# Nanobody variants against a Caenorhabditis DUF4440 protein

The nanobody covers a mixed surface on its target, a DUF4440 domain-containing protein from Caenorhabditis. A helical face presents aromatic side chains beside a lysine and a glutamate, while neighbouring strands and loops add polar residues and a hydrophobic patch near the C-terminus. All structures here are generated by a model, and effects on binding are predicted from them rather than measured.

Target sequence: MASYTAQPNANNFPEAEAVLKPQFLACAKAADDEQWDVLEGFYHPHGVLVHKDKEAVYGNKAITAYVAKFAEASGKSVATFSNTKYGGTGDYLIVTTDVSTKTEKMGTVNAKILQIWKKEGDRHLIYHDEFEITA

Starting nanobody: EVQLVESGGGLVQPGGSLTLSCAASGFSVSDYVMAWYRQAPGKKRELVAGIFYTGPPFYADSVKGRFTISRDNAKNSVYLQMNSLRAEDTAVYYCAAINFFSGGPGSADYWGQGTLVTVSS

Computed backbone of the complex, before any changes:
């Protein structure tokens, strides 16, 4: 039996990109536009948001509340993504990216993001959303 | 009982420097995003700088490059080094603690009483 490690790939997978990129960008725009009901709809009901090496919140409603509270502190924001890679197999697609978020109140906040999107019927939902705040 | 006590404010000439201190009790600064806000007369309170419990700082654009926030978990304290001070930095400076993991509003969960910084010729 082969051992399988679910790590982000260094190379981009075009098939995963075609499926996931439109949804990833729509999710990011919903957050930037503070459309909390729309944002909640991108998260799996059993999904988690993880601040790497610190803490996690469980469930799409709690995840959305976290993002909304951050938005209150940061003010209006616009995210810019770089070094974005898409991968995964079967029902699980993965995106990794760097994000630079320009905010009204907190300046620019930089992070590394890893998301795992799980297929549920005809769409994918964010099942694991992990971030690490960088300089 | 939670307390945040600021110190280090005072009168300073333009171009000068000050260090503000914030001593916390009743909670650990390592469990919160610690931040400095300021309020000038007739203005709304505004965020100046903060530091995530994982270490990275963030700054308002108006102070970036001039102010440095730091945290000493052993002393349960947060500091704001203010360099190249300008007249527009004159304000009461407040220490604040923010817990983003709770479902509450984005405003800070705890506030200090404030310390006055006056930058004047």
């Amino acid at each position: 039996m082969a051992s399988y490690t679910a790590q982000p790939n260094a190379n981009n997978f075009p098939e995963a990109e075609a499926v996931l990129k439109p949804q990833f960008l729509a999710c990011a725009k919903a957050a930037d536009d503070e459309q909390w009901d729309v944002l909640e709809g991108f998260y799996h009901p059993h999904g988690v948001l993880v601040h790497k090496d610190k803490e996690a919140v469980y469930g799409n409603k709690a995840i959305t509340a976290y993002v909304a509270k951050f938005a209150e502190a940061s003010g209006k924001s616009v995210a810019t993504f770089s070094n974005t890679k898409y991968g995964g197999t079967g029902d699980y697609l993965i995106v990794t990216t760097d994000v630079s978020t320009k905010t009204e109140k907190m300046g620019t906040v930089n992070a590394k993001i890893l998301q795992i999107w799980k297929k549920e019927g005809d769409r994918h939902l964010i099942y694991h959303d992990e971030f690490e705040i960088t300089a | 009982e939670v307390q945040l006590v600021e110190s280090g404010g005072g009168l300073v000439q333009p171009g000068g420097s000050l260090t503000l201190s914030c001593a916390a009790s009743g909670f650990s600064v390592s469990d919160y995003v610690m931040a400095w806000y300021r309020q000038a007369p007739g203005k709304k309170r505004e965020l100046v700088a903060g530091i995530f419990y994982t270490g990275p700082p963030f700054y308002a654009d108006s102070v970036k490059g001039r102010f440095t926030i730091s945290r000493d978990n052993a002393k349960n304290s947060v500091y704001l080094q203010m360099n190249s001070l300008r007249a527009e930095d004159t304000a009461v400076y407040y220490c604040a603690a923010i817990n983003f993991f709770s479902g509450g509003p984005g405003s800070a969960d705890y506030w200090g009483q404030g310390t006055l910084v006056t930058v004047s010729s």

Numbering is sequential along each chain and follows no antibody scheme. In the starting complex, the binder's CDR3 lies against the target helix from Tyr66 to Ala73. CDR2 spans target His51 and the hydrophobic surface around Met106, Val109 and Ile133, and CDR1 makes polar contacts with target Lys54. Each round applies one or more substitutions to the best design so far, called the incumbent, and compares the variant with it.

Round 1. S107R, in CDR3, ranks far lower than the starting design. The serine only grazes target Glu72, and with arginine the model finds no reliable placement for the nanobody. Arginine could in principle pair with that glutamate, but its length may be hard to accommodate here, or its charge may be unwelcome near target Lys69.

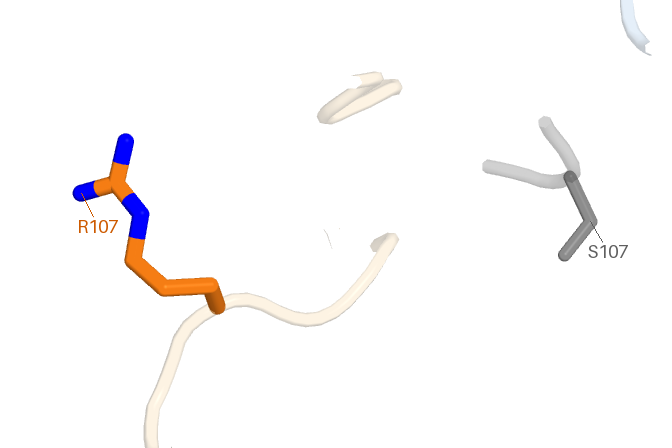
S107R laid onto the earlier pose, with the old side chain gray and the new one orange; target residues, blue in close-ups, are too distant to be drawn here. These views use one predicted model apiece and draw its polar contacts as dashes; the discussion ignores those that don't recur across predictions.

Round 2. The CDR2 pair F52T/Y59K also ranks far worse. In the incumbent, Phe52 rests against target Phe70, Val109 and Ile133, and the backbone of Tyr59 hydrogen-bonds to that of target Gly107. The variant has no dependable binding pose. A small, polar threonine would probably leave the hydrophobic patch uncovered, although the two substitutions cannot be judged separately.

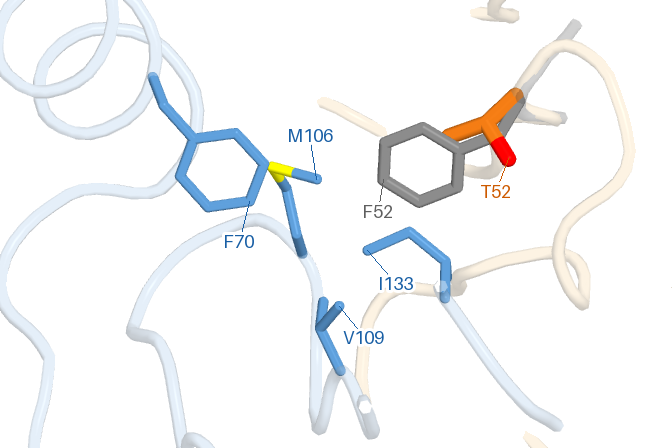
F52T laid onto the earlier pose, with target Phe70, Met106, Val109 and Ile133.

Round 3. With F101L in CDR3, predicted affinity decreases sharply. The phenylalanine lies across target His51, Glu55, Val57 and Tyr66, whereas the leucine variant cannot be placed with confidence. Leucine keeps the hydrophobic character, so its branched shape may be what fits poorly on this partly polar surface. The starting design remains the incumbent.

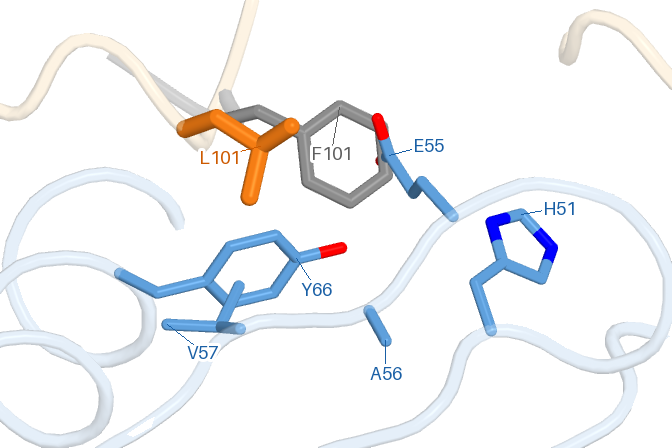
F101L beside target His51, Glu55, Ala56, Val57 and Tyr66.

Round 4. P56V, in CDR2, ranks higher and becomes the incumbent. Valine sits against target Ile133 and Thr134 just as proline does, so no new partner explains the gain. It may fit this surface more closely, or removing the proline ring may let the CDR2 backbone settle more comfortably.

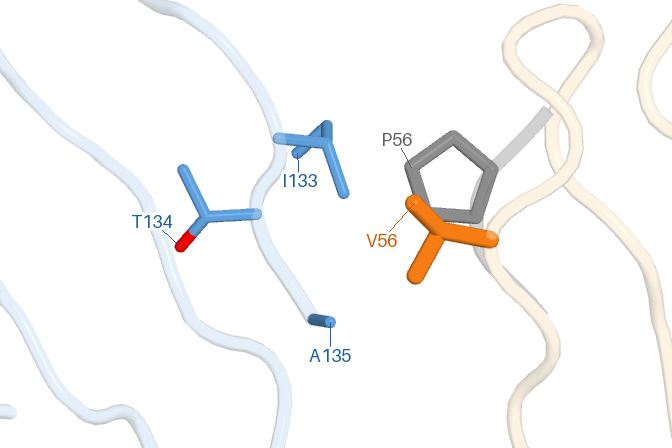
P56V with target Ile133, Thr134 and Ala135.

Round 5. F100Q makes the nanobody much less likely to bind, by the model. In CDR3, Phe100 nestles among Tyr66, Lys69, Phe70 and Ala73 on the target helix, and no convincing complex forms with glutamine. A flexible polar amide is presumably a poor match for a site lined by aromatic rings, a methyl group and the hydrocarbon part of a lysine.

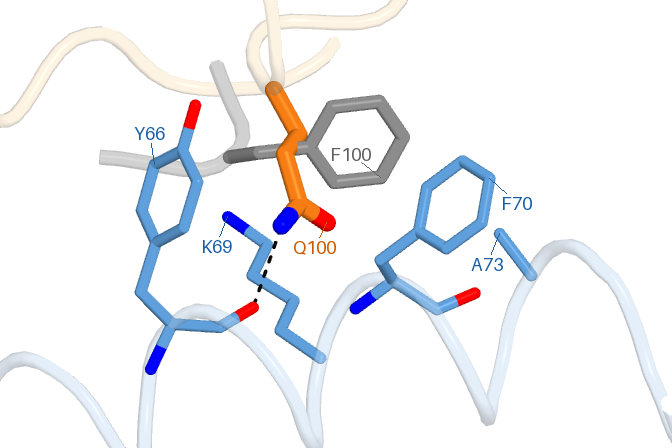
F100Q among target Tyr66, Lys69, Phe70 and Ala73.

Round 6. P105L, further along CDR3, ranks far lower. The proline makes only glancing contact with target Lys69 and Glu72, yet the leucine variant has no well-defined pose. Such light contacts do not account for the loss, which may come from a change in loop shape.

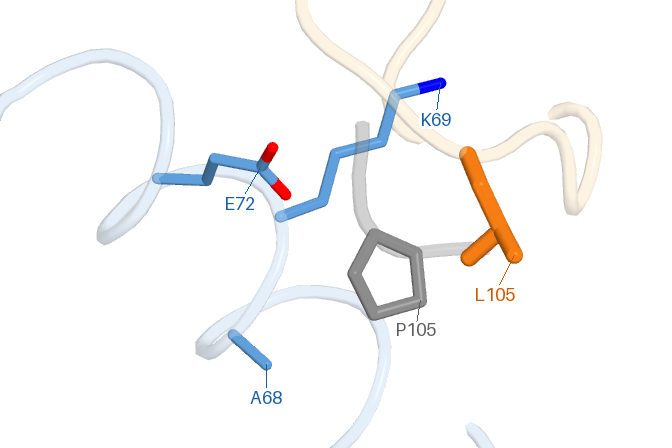
P105L laid onto the earlier pose, near target Ala68, Lys69 and Glu72.

Round 7. Predicted affinity decreases steeply with G104Y. This CDR3 glycine just brushes target Lys69, and with tyrosine the model cannot settle on a binding mode. A large ring may crowd the helix or disturb a turn that glycine makes easily. The incumbent still carries P56V alone.

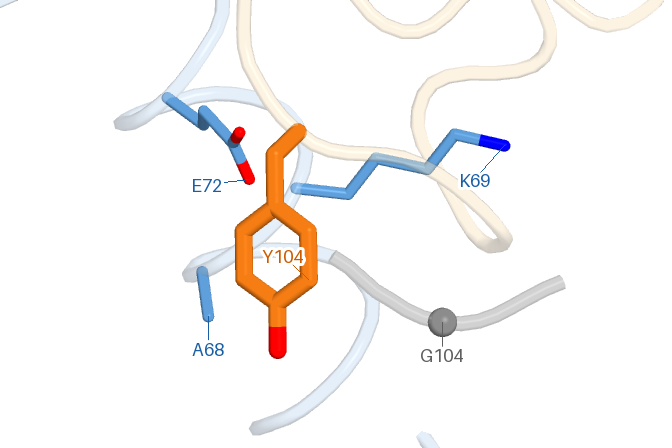
G104Y laid onto the earlier pose, alongside target Ala68, Lys69 and Glu72.

Round 8. F101A ranks better and is carried forward with P56V. The incumbent's Phe101 touches target His51, Glu55, Ala56, Val57 and Tyr66, of which alanine keeps only Tyr66. Elsewhere, binder Ser102 regains the hydrogen bond to target Lys69 seen in the starting design, and binder Ser107 comes to rest on target Ala73. The small side chain may let CDR3 seat better on the helix. Leucine, in round 3, perhaps offers neither the fit of the ring nor the room left by alanine.

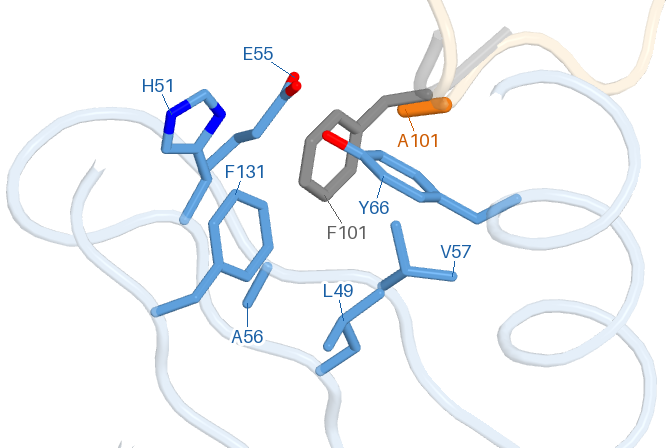
F101A with nearby target residues, including His51, Glu55, Val57 and Tyr66.

Round 9. F100H ranks far worse than the new incumbent. Phenylalanine's packing against target Tyr66, Lys69, Phe70 and Ala73 gives way to an uncertain pose. Histidine is flat and aromatic but smaller and more polar, which suggests that a ring alone does not satisfy this site.

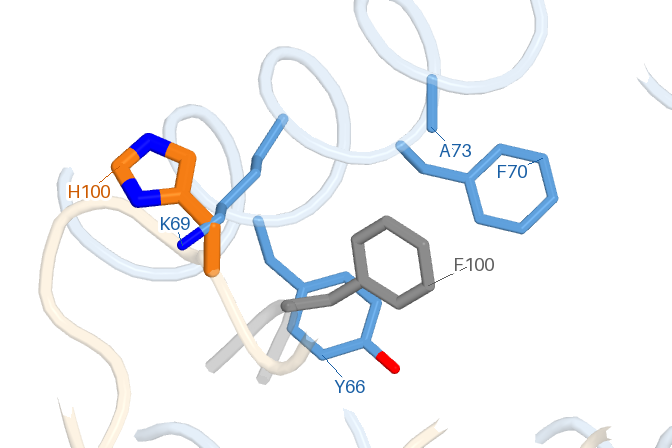
F100H laid onto the earlier pose, with target Tyr66, Lys69, Phe70 and Ala73.

Round 10. For F100L, predicted affinity again decreases greatly. Phenylalanine occupies the same site on the helix as before, and the leucine variant yields no trustworthy complex. Hydrophobicity alone seems insufficient too. Taken with glutamine and histidine, this points to a need for a large, flat, nonpolar side chain at binder position 100.

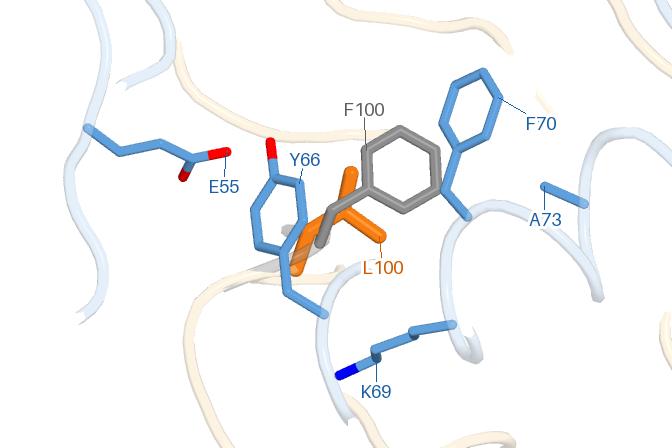
F100L surrounded by target Glu55, Tyr66, Lys69, Phe70 and Ala73.

Round 11. Y59I, in CDR2, ranks about level with the incumbent and is not kept. The backbone hydrogen bond from tyrosine to target Gly107 is replaced by faint contact with target Met106 and Gly107. Neither that bond nor the ring appears essential. This makes F52T the likelier cause of the loss in round 2, though lysine at position 59 is not tested alone.

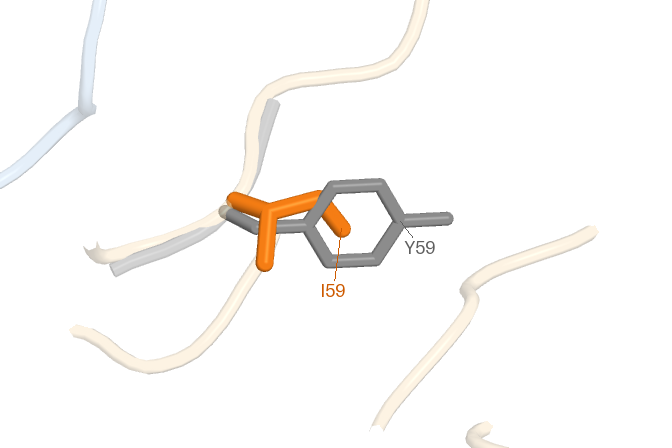
Y59I, with no target residue near enough to be drawn.

Round 12. With T54N/S107P, predicted affinity increases, and both substitutions join the incumbent. In CDR2, Thr54 by now only skims target Ile133, while the longer asparagine hydrogen-bonds to that residue's backbone. In CDR3, Ser107 lies against target Glu72 and Ala73, and proline retains the Ala73 contact. The new bond, a stiffer CDR3 or both could be responsible, and no variant separates them.

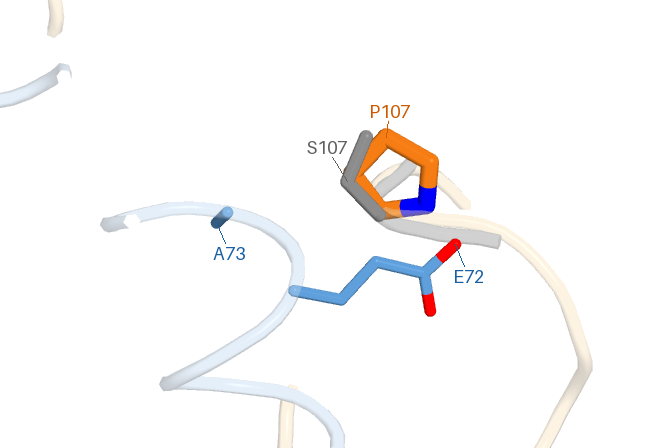
S107P next to target Glu72 and Ala73.

Round 13. The CDR3 pair N99S/P105K leaves the ranking essentially unchanged, and the incumbent stays. Binder residue 99 hydrogen-bonds to target Lys69 through its backbone, which serine can do as well as asparagine. Neither proline nor lysine at 105 makes lasting contact with the target. Proline is therefore dispensable in this setting, despite round 6, where both the replacement and the surrounding sequence differ.

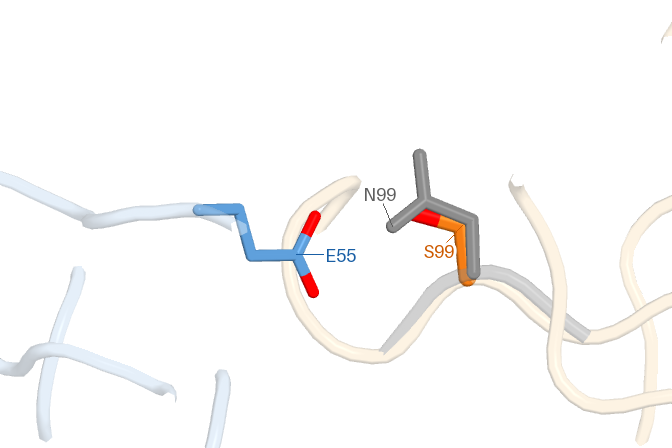
N99S shown with target Glu55.

Round 14. F52Y ranks far lower. Phenylalanine contacts target Phe70, Val109 and Ile133, but tyrosine keeps only Ile133. The sole chemical difference is a hydroxyl group, which probably finds neither room nor a polar partner in this hydrophobic patch and displaces the ring.

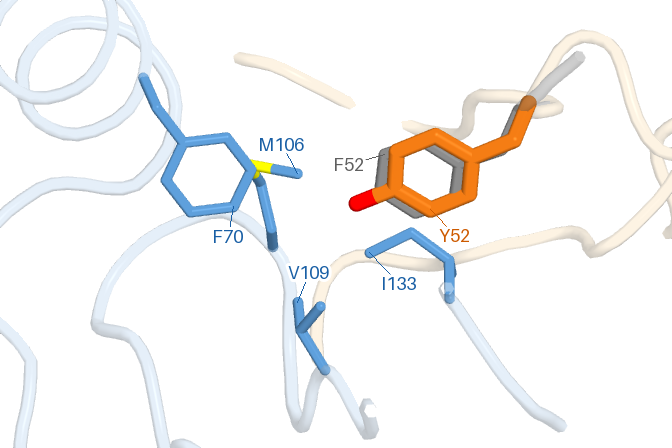
F52Y with target Phe70, Met106, Val109 and Ile133.

Round 15. V56P, which restores the starting residue, is less likely to bind by the model, so valine stays. Both residues lie against target Ile133, Thr134 and Ala135, leaving the difference unexplained by contacts. The result agrees with round 4 and shows that the preference for valine survives the intervening substitutions.

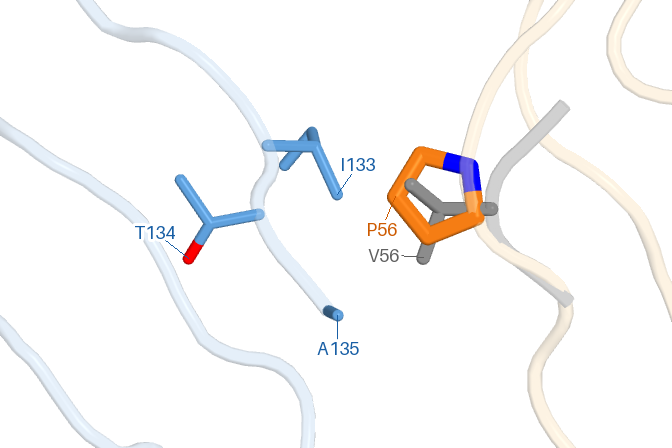
V56P beside target Ile133, Thr134 and Ala135.

Round 16. Predicted affinity holds roughly steady with G104Q, which is not carried forward. Where glycine hardly reaches target Lys69, glutamine forms a backbone hydrogen bond with it, to no clear benefit. The position evidently accepts a side chain. Glutamine may bend away more readily than the tyrosine of round 7, although CDR3 also differs between the two rounds.

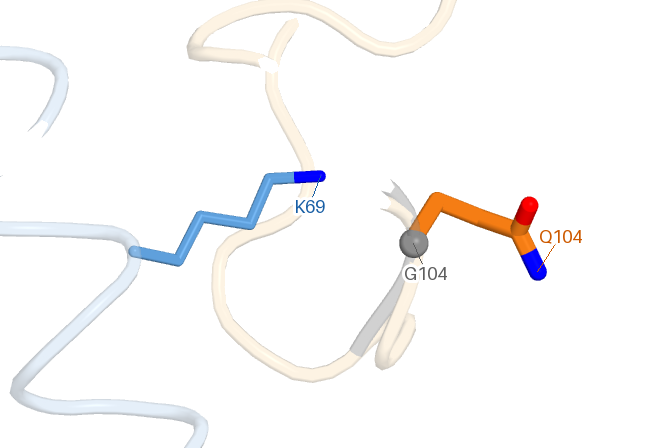
G104Q and target Lys69.

Round 17. V56P/G106D ranks far worse. Proline keeps contact with target Ile133 and Thr134 but loses Ala135. In CDR3, Gly106 lightly touches target Lys69 and Glu72, and aspartate grazes only Lys69. Binder Pro107 also lifts away from target Ala73. The drop is larger than for V56P alone, suggesting that aspartate adds a penalty, perhaps through repulsion from Glu72 or loss of glycine's backbone freedom.

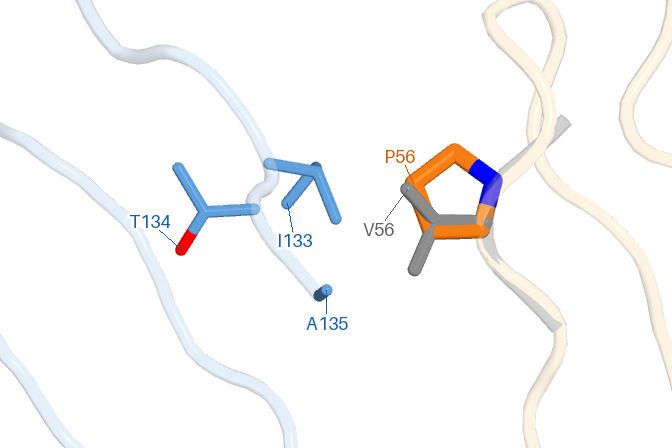
V56P in the double variant, with target Ile133, Thr134 and Ala135.

Round 18. P107I ranks about the same, so proline is retained. Isoleucine preserves the contact with target Ala73 and adds Glu72, while binder Ser102 gains a backbone hydrogen bond to target Lys69. The extra contacts bring no evident advantage, and either nonpolar residue seems to suit this edge of the helix.

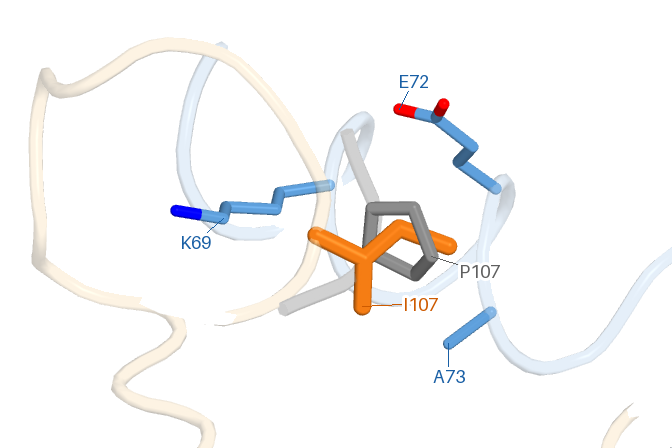
P107I near target Lys69, Glu72 and Ala73.

The best design overall is the incumbent from round 12. It carries T54N/P56V/F101A/S107P, ranks far higher than the starting design, and has a confidently predicted interface.

Final nanobody: EVQLVESGGGLVQPGGSLTLSCAASGFSVSDYVMAWYRQAPGKKRELVAGIFYNGVPFYADSVKGRFTISRDNAKNSVYLQMNSLRAEDTAVYYCAAINFASGGPGPADYWGQGTLVTVSS

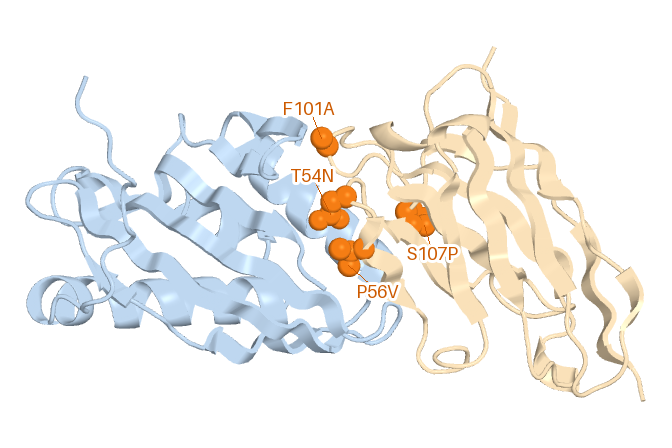
The final complex, with the target pale blue, the binder pale orange and the side chains that differ from the start as orange spheres.

Against this target, the predictions favor a binder anchored by two phenylalanines. Phe52 covers the patch formed by target Phe70, Val109 and Ile133, and Phe100 fits among target Tyr66, Lys69, Phe70 and Ala73. Every replacement tried at either position ranks far lower, even tyrosine at 52 and leucine at 100. Around these anchors, binder Asp31 and Asp109 form salt bridges with target Lys54 and Lys69, respectively, binder Tyr53 lies on target His51 and Lys54, and binder Leu47 and Phe58 meet target Met106. No substitution tests those supporting contacts.

In CDR2, the model prefers valine to proline at 56. Asparagine at 54, which reaches the target backbone, is favored in combination with proline at 107. In CDR3, alanine is the best residue tried at 101 despite touching less of the target than phenylalanine, and proline and isoleucine serve about equally at 107. Binder positions 59, 99, 104 and 105 tolerate certain changes in the later designs without gaining from them.

The predictions argue against added polarity or altered shape at either anchor, leucine at 101, arginine at 107 and probably aspartate at 106. They also counsel caution with bulky hydrophobic residues at 104 and 105, where a substitution can carry a large predicted cost even though the original residue scarcely meets the target.